# Reading a Minibinder Interface on an NACHT-NTPase N-Terminal Domain

The binder covers a mostly helical surface where nonpolar side chains lie among charged and polar ones. This surface belongs to the NACHT-NTPase and P-loop NTPases N-terminal domain-containing protein from Sordariales.

Target sequence: MEGFSTASAAATCSAISKKANETAFAIDTVAAEPRSSGHPDVQKELAFLSIRLQQLCQHSDQLASCLVDDPVVSPKLQAILAQVLPECDKAVTDVADEVSRVRSGSVTHAINLMAVSQYQRLVAAYSRIVIFASQLSTIDIDEEQESKLAHADAHQLLETVDTAAQHVRISSGIFVAPN

Starting minibinder, 71 residues: RRRAIRFLLILDYVVELLQAAFEDEEEGEKLIEKYGPEYREYYREASEEDKKFIREEAKEIIEKLKRRLKS

Here is the predicted structure of the unmutated complex.
Amino acid sequence: MEGFSTASAAATCSAISKKANETAFAIDTVAAEPRSSGHPDVQKELAFLSIRLQQLCQHSDQLASCLVDDPVVSPKLQAILAQVLPECDKAVTDVADEVSRVRSGSVTHAINLMAVSQYQRLVAAYSRIVIFASQLSTIDIDEEQESKLAHADAHQLLETVDTAAQHVRISSGIFVAPN
Amino acid sequence: RRRAIRFLLILDYVVELLQAAFEDEEEGEKLIEKYGPEYREYYREASEEDKKFIREEAKEIIEKLKRRLKS
């Protein structure tokens, strides 16, 4: 095994799916809290982050199903999965950690909307590449031309991930300033 | 399988459009013009059962946003 295992990738997808769903629920809880009430910008940004995490949950479940159904994975798809899945898992973990800090923090601390917005964009970027990986895994027909186009789209999506990750770093990635 | 993937892509497009419209109405309109024909073509060719599924999932997303944006 050259460091890639379809079973391991499918397990990682399932872990991402579970964590994304749990984090979305936690965000919905924060959105219902008094510090979010009367703050439409906060409610809007949290709602979109929650929705993107739920999409990632659905997309990760779909990819896991595809990998179980067809465990033979092309070298190009292997490279994409080896890069994306660990990074996506870390991004969801980072969001979950920041949400946990929001929930445990003082109600007087303002939520950093820029950081929330940048994480929402990063999660959306990962969600798109994850579902496109499912598309790549189903291209086994006579469509070499379609396969080339799909890999080009996946490459562009990887570039958008890099951009979104940079924006998260610039915004510090912290939802609530530490005391 | 391919059908499920395409539905998920359509739903992603719906969220992207909603977010763009909330951030910048003109940018939302540009995205609708740029990407709308591609997704409308798929929707137009879909079976009535597939169209119903897409509409119900889109309604769920919109209702979720409405609940969170209540003031």
């Amino acid at each position: 095994m050259e460091g890639f295992s379809t079973a391991s990738a499918a397990a990682t997808c399932s872990a991402i799916s579970k964590k994304a769903n749990e984090t979305a629920f936690a965000i919905d809880t924060v959105a219902a809290e008094p510090r979010s009430s009367g703050h439409p910008d906060v409610q809007k940004e949290l709602a979109f982050l929650s929705i993107r995490l739920q999409q990632l949950c659905q997309h990760s479940d779909q990819l896991a199903s595809c990998l179980v159904d067809d465990p033979v994975v092309s070298p190009k798809l292997q490279a994409i999965l080896a890069q994306v899945l660990p990074e996506c898992d870390k991004a969801v973990t980072d969001v979950a950690d920041e949400v946990s800090r929001v929930r445990s923090g003082s109600v007087t601390h303002a939520i950093n909307l820029m950081a929330v917005s940048q994480y929402q964009r990063l999660v959306a970027a990962y969600s798109r590449i994850v579902i496109f990986a499912s598309q790549l895994s189903t291209i086994d027909i006579d469509e070499e031309q379609e396969s080339k186009l799909a890999h080009a789209d996946a490459h562009q999506l990887l570039e958008t991930v890099d951009t979104a990750a940079q924006h998260v770093r610039i915004s510090s990635g912290i939802f609530v300033a530490p005391n | 399988r391919r059908r499920a993937i395409r539905f998920l892509l359509i739903l992603d497009y719906v969220v992207e459009l909603l977010q763009a419209a909330f951030e910048d109405e003109e940018e939302g309109e540009k995205l609708i013009e740029k990407y709308g024909p591609e997704y409308r073509e798929y929707y137009r060719e879909a079976s009535e059962e597939d169209k119903k599924f897409i509409r119900e999932e889109a309604k769920e997303i919109i209702e979720k946003l409405k609940r969170r944006l209540k003031s």

Binder helix 1 runs from target I131 past R128 and R52 to F48, while helix 3 lies against target I51, K44 and D28. Every structure and effect described here comes from computation, not from measurement. Each variant makes one replacement in the incumbent, the best design so far, and is compared with it.

## The edge near target K44 and R121

Is binding gained or reduced with L69F?

Prediction: Reduced. In the incumbent, L69 on binder helix 3 rests against target K44. With phenylalanine, the complex cannot be modelled reliably, so the new contacts are unknown. A rigid ring may fit this spot less well than the smaller leucine.

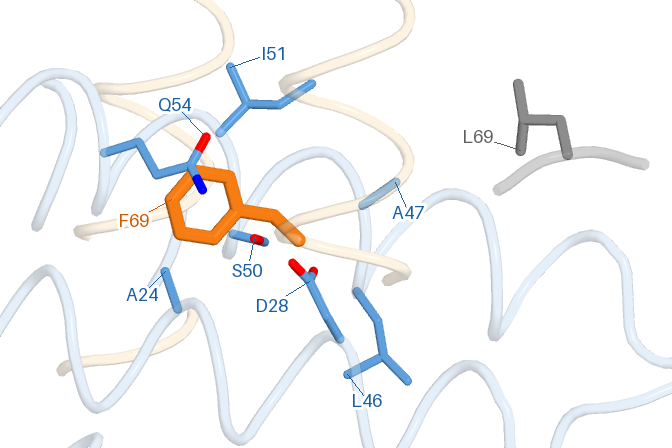
L69F laid onto the earlier design's pose near target D28, A47 and I51, with the old side chain gray, the new one orange and target residues blue. The close-ups each come from a single predicted structure, whose polar contacts are dashed; the text goes by what most predictions agree on, which may be fewer bonds.

True or false: E23A would boost the binder's affinity for the target.

Prediction: False; affinity goes down. E23 on binder helix 1 forms a salt bridge with target R121. Alanine has neither the charge nor the reach for that pairing, which may explain the loss, though the variant's placement is uncertain.

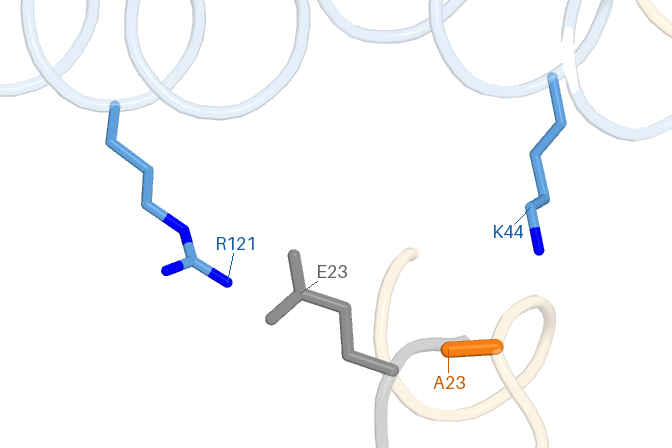
E23A with target K44 and R121.

## The start of helix 1

What does R3Y do to the binder's affinity for the target?

Prediction: Raises it. Neither arginine nor tyrosine at this position keeps a steady hold on the target, and binder R1 even loses its contact with target C66. The contacts do not explain the gain. R3Y is carried forward in the new incumbent.

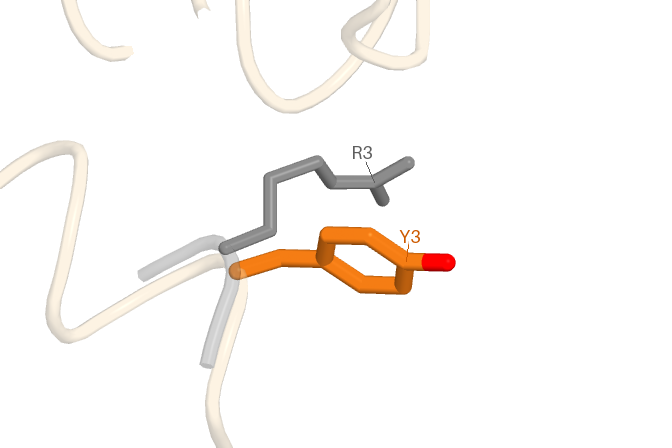
R3Y, with no target residue close enough to be drawn.

Is A4F expected to be affinity-enhancing or affinity-reducing?

Prediction: Reducing. Binder A4 only grazes target Q62, whereas phenylalanine settles against it. The added contact brings no benefit, perhaps because a large nonpolar ring is a poor partner for a polar glutamine.

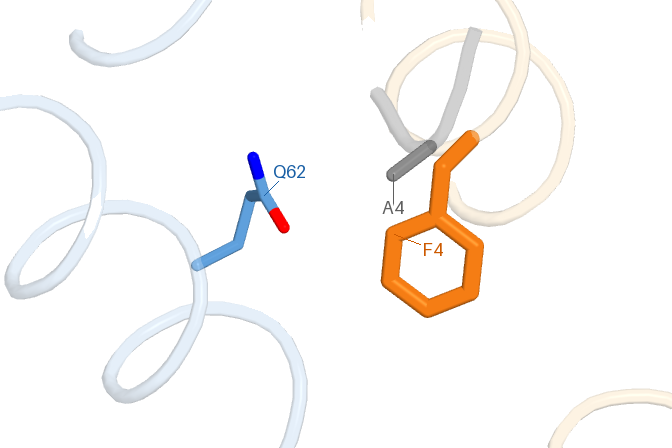
A4F beside target Q62.

Is binding gained or reduced with L9D?

Prediction: Sharply reduced. Binder L9 makes a hydrophobic contact with target I131, and the aspartate variant has no dependable modelled arrangement. A short, charged side chain probably cannot cover the isoleucine as leucine does, and would be costly to shield from water.

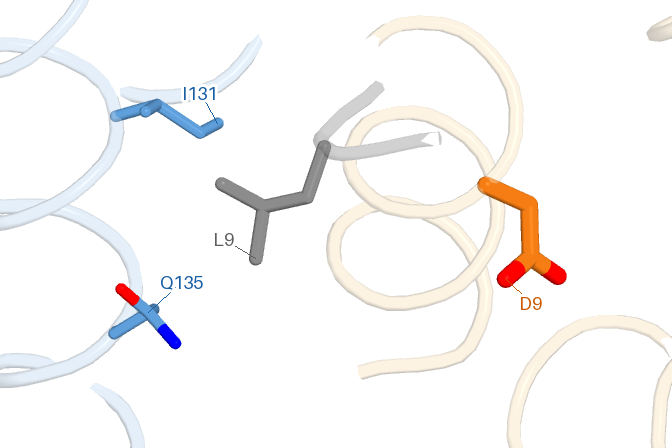
L9D laid onto the earlier design's pose, with target I131 and Q135.

## Helix 3 opposite target Q58

True or false: F53W would boost the binder's affinity for the target.

Prediction: True, affinity goes up by a large margin. Binder F53 has no lasting target contact, and tryptophan just brushes target Q58. Elsewhere, binder L18 now meets target F48, and binder F22 meets target K44. The larger ring may act indirectly, adjusting how the binder's helices sit. F53W joins R3Y in the incumbent.

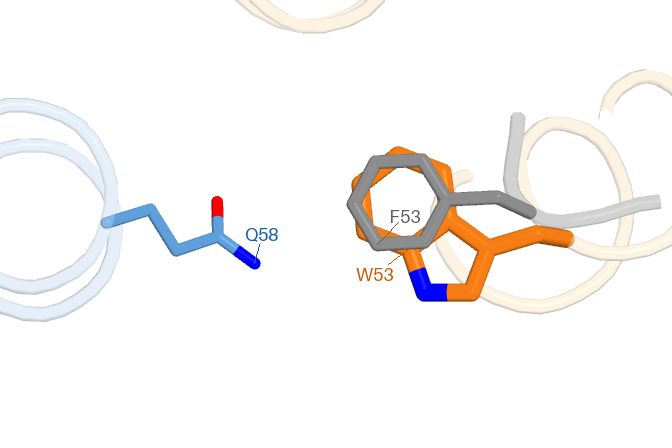
F53W near target Q58.

What does W53G do to the binder's affinity for the target?

Prediction: Lowers it greatly. The light touch on target Q58 disappears. Binder L18, I61 and R68 also lose their packing against target F48, I51 and D28, respectively. Glycine removes the side chain and tends to loosen helices, so these distant losses support the inference that W53 helps shape the binding face.

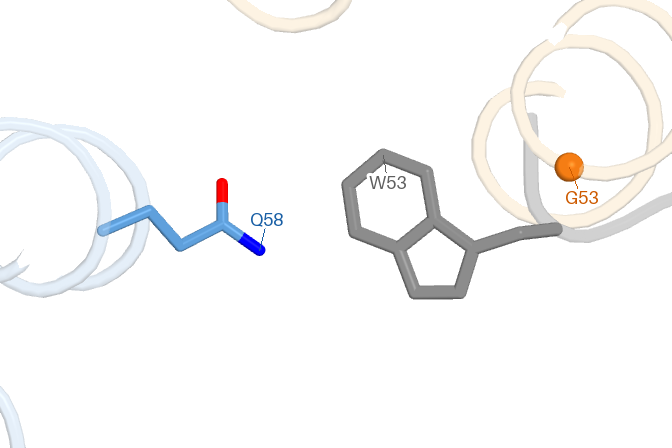
W53G near target Q58.

## Charged contacts along both helices

Is D12Q expected to be affinity-enhancing or affinity-reducing?

Prediction: Strongly reducing. In the incumbent, D12 on binder helix 1 pairs with target R128 in a salt bridge. Glutamine can form hydrogen bonds but is neutral, and the variant yields no trustworthy complex. This arginine appears to need an acidic partner.

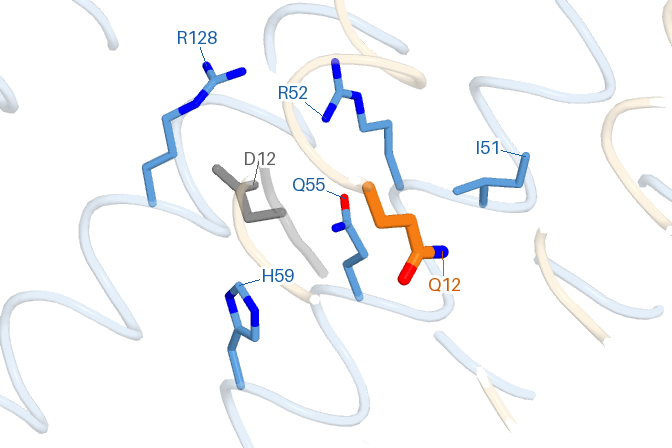
D12Q laid onto the earlier design's pose, with target R52, Q55, H59 and R128.

Is binding gained or reduced with E23N?

Prediction: Much reduced. Binder E23 now bridges to target K44 and R121, although it also lies near the like-charged target E45. The shorter, neutral asparagine avoids that repulsion but keeps only a hydrogen bond to K44. Together with E23A, this suggests that the salt bridging outweighs the nearby negative charge.

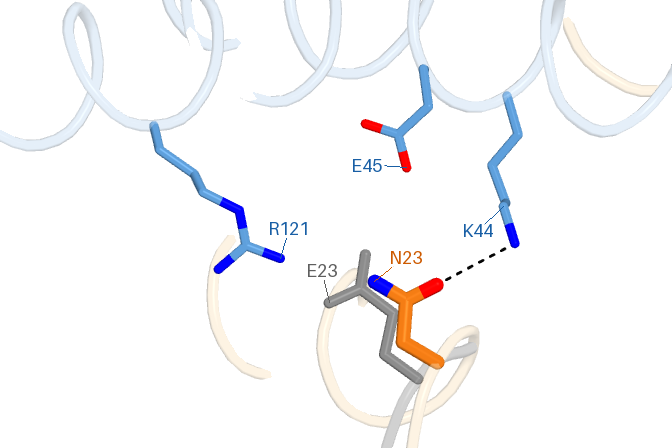
E23N with target K44, E45 and R121.

True or false: R68Y would boost the binder's affinity for the target.

Prediction: False; affinity falls. R68 on binder helix 3 lies along target D28, A31, Q43 and A47, and forms a salt bridge with D28. Tyrosine keeps much of that packing, exchanging target Q43 for L46, but offers D28 a hydrogen bond instead. The missing positive charge is a likely cause.

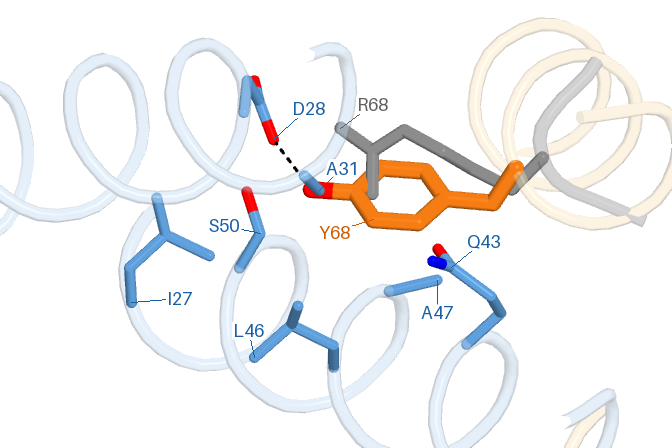
R68Y with target D28, A31, Q43, L46 and A47.

## The surfaces around target F48 and I131

What does V15A do to the binder's affinity for the target?

Prediction: Lowers it steeply. V15 on binder helix 1 nestles among target F48, I51, R52 and Q55. Alanine lacks valine's branching methyl groups and would probably leave a gap in the middle of the interface. Its actual contacts are unclear because the variant cannot be placed with confidence.

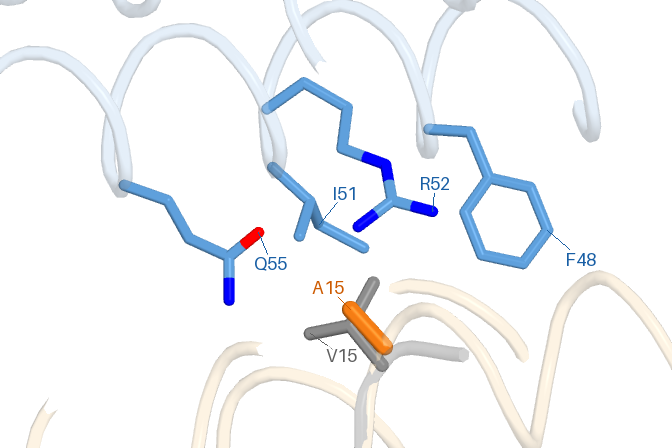
V15A among target F48, I51, R52 and Q55.

Is Q19E expected to be affinity-enhancing or affinity-reducing?

Prediction: Markedly reducing. Binder Q19 leans on target F48 and hydrogen-bonds to target R52. Glutamate has nearly the same shape and could in principle pair with the arginine, yet no reliable binding geometry emerges. Partly burying a charge against the aromatic ring may cost more than that pairing returns.

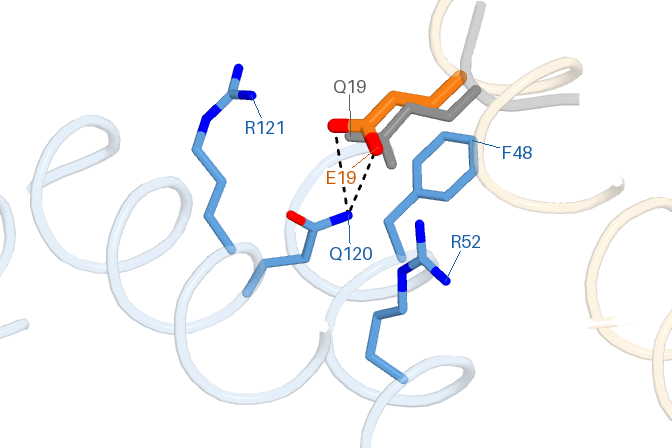
Q19E with target F48, R52, Q120 and R121.

Is binding gained or reduced with L65Y?

Prediction: Greatly reduced. L65 on binder helix 3 fits against target F48 and I51, a natural setting for leucine. With tyrosine, the binder's position becomes uncertain. The longer ring may crowd this patch, and its hydroxyl may lack a polar partner.

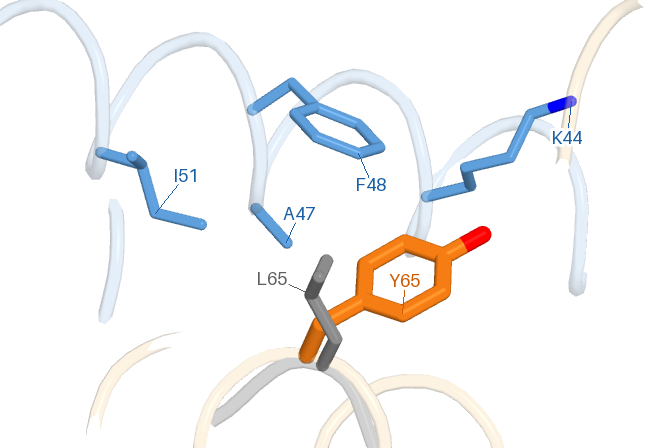
L65Y with target K44, A47, F48 and I51.

True or false: L18G would boost the binder's affinity for the target.

Prediction: False; affinity drops a long way. L18 on binder helix 1 supplies the contact with target F48 that appeared with F53W. The glycine variant gives no credible model of the complex. Lost hydrophobic cover and a more flexible helix could both contribute.

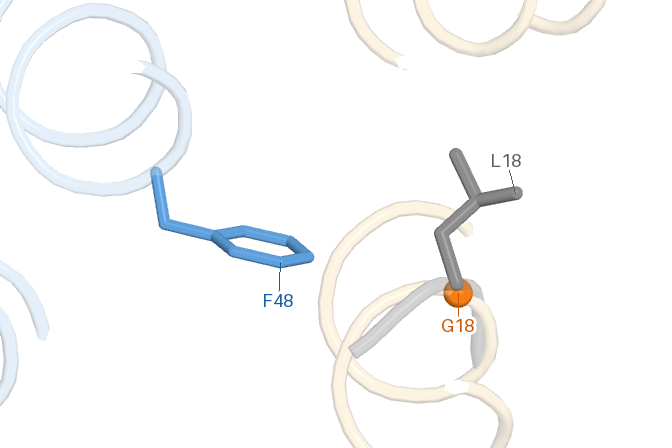
L18G beside target F48.

What does L9Q do to the binder's affinity for the target?

Prediction: Lowers it substantially. Like leucine, glutamine at binder position 9 touches target I131, and it adds a hydrogen bond to target Q135. Since aspartate also fares poorly here, the position seems to favor a nonpolar side chain, with the extra hydrogen bond unable to compensate.

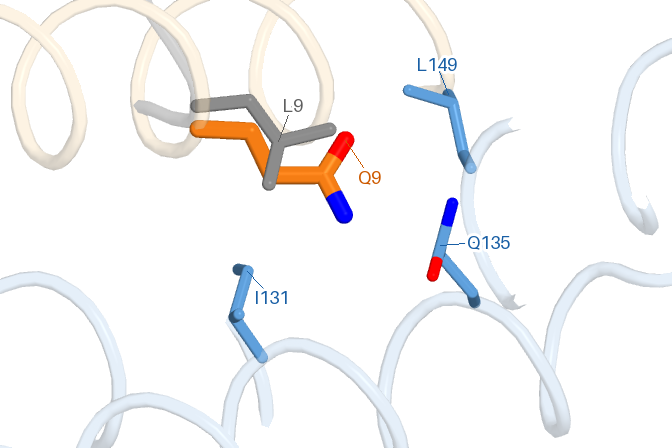
L9Q with target I131, Q135 and L149.

## The whole interface

The best design overall is the incumbent carrying R3Y+F53W. Its modelled interface is confident, and its predicted binding is far better than that of the starting design.

Final sequence: RRYAIRFLLILDYVVELLQAAFEDEEEGEKLIEKYGPEYREYYREASEEDKKWIREEAKEIIEKLKRRLKS

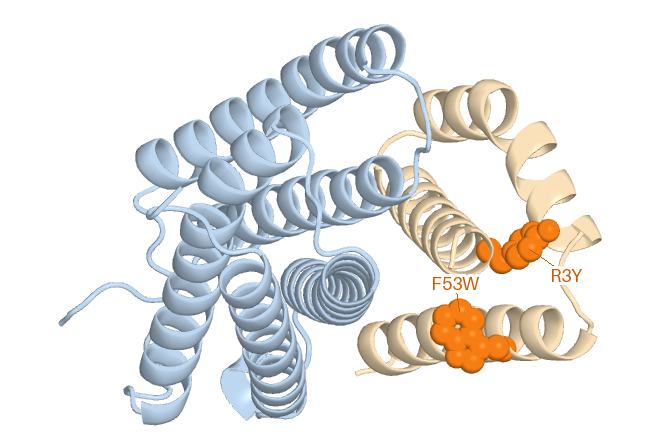
The final complex, with the target pale blue, the binder pale orange and the R3Y and F53W side chains as orange spheres.

## What this target wants from a binder

The predictions favor close-fitting nonpolar side chains on the target's hydrophobic patches. Binder V15 and L65 cover target F48 and I51, L18 adds to the cover of F48, and L9 meets target I131. Leucine is also preferred to phenylalanine at binder position 69, against target K44. Binder I5, L8, F22 and I61 extend the modelled packing, but no variant tests them.

Around these patches, the predictions favor complementary charges: binder D12 for target R128, binder E23 for target K44 and R121, and binder R68 for target D28. Binder position 19, against target F48, does better with neutral glutamine than with glutamate. Tyrosine at binder position 3 and tryptophan at 53 are favored despite little or no direct contact, so positions outside the main interface deserve attention too.

The predictions argue against shrinking binder positions 15, 18 or 53, putting aromatic rings at 4, 65 or 69, making position 9 polar, and giving up the salt bridges at 12, 23 or 68. A new contact or hydrogen bond alone is not enough to improve predicted binding.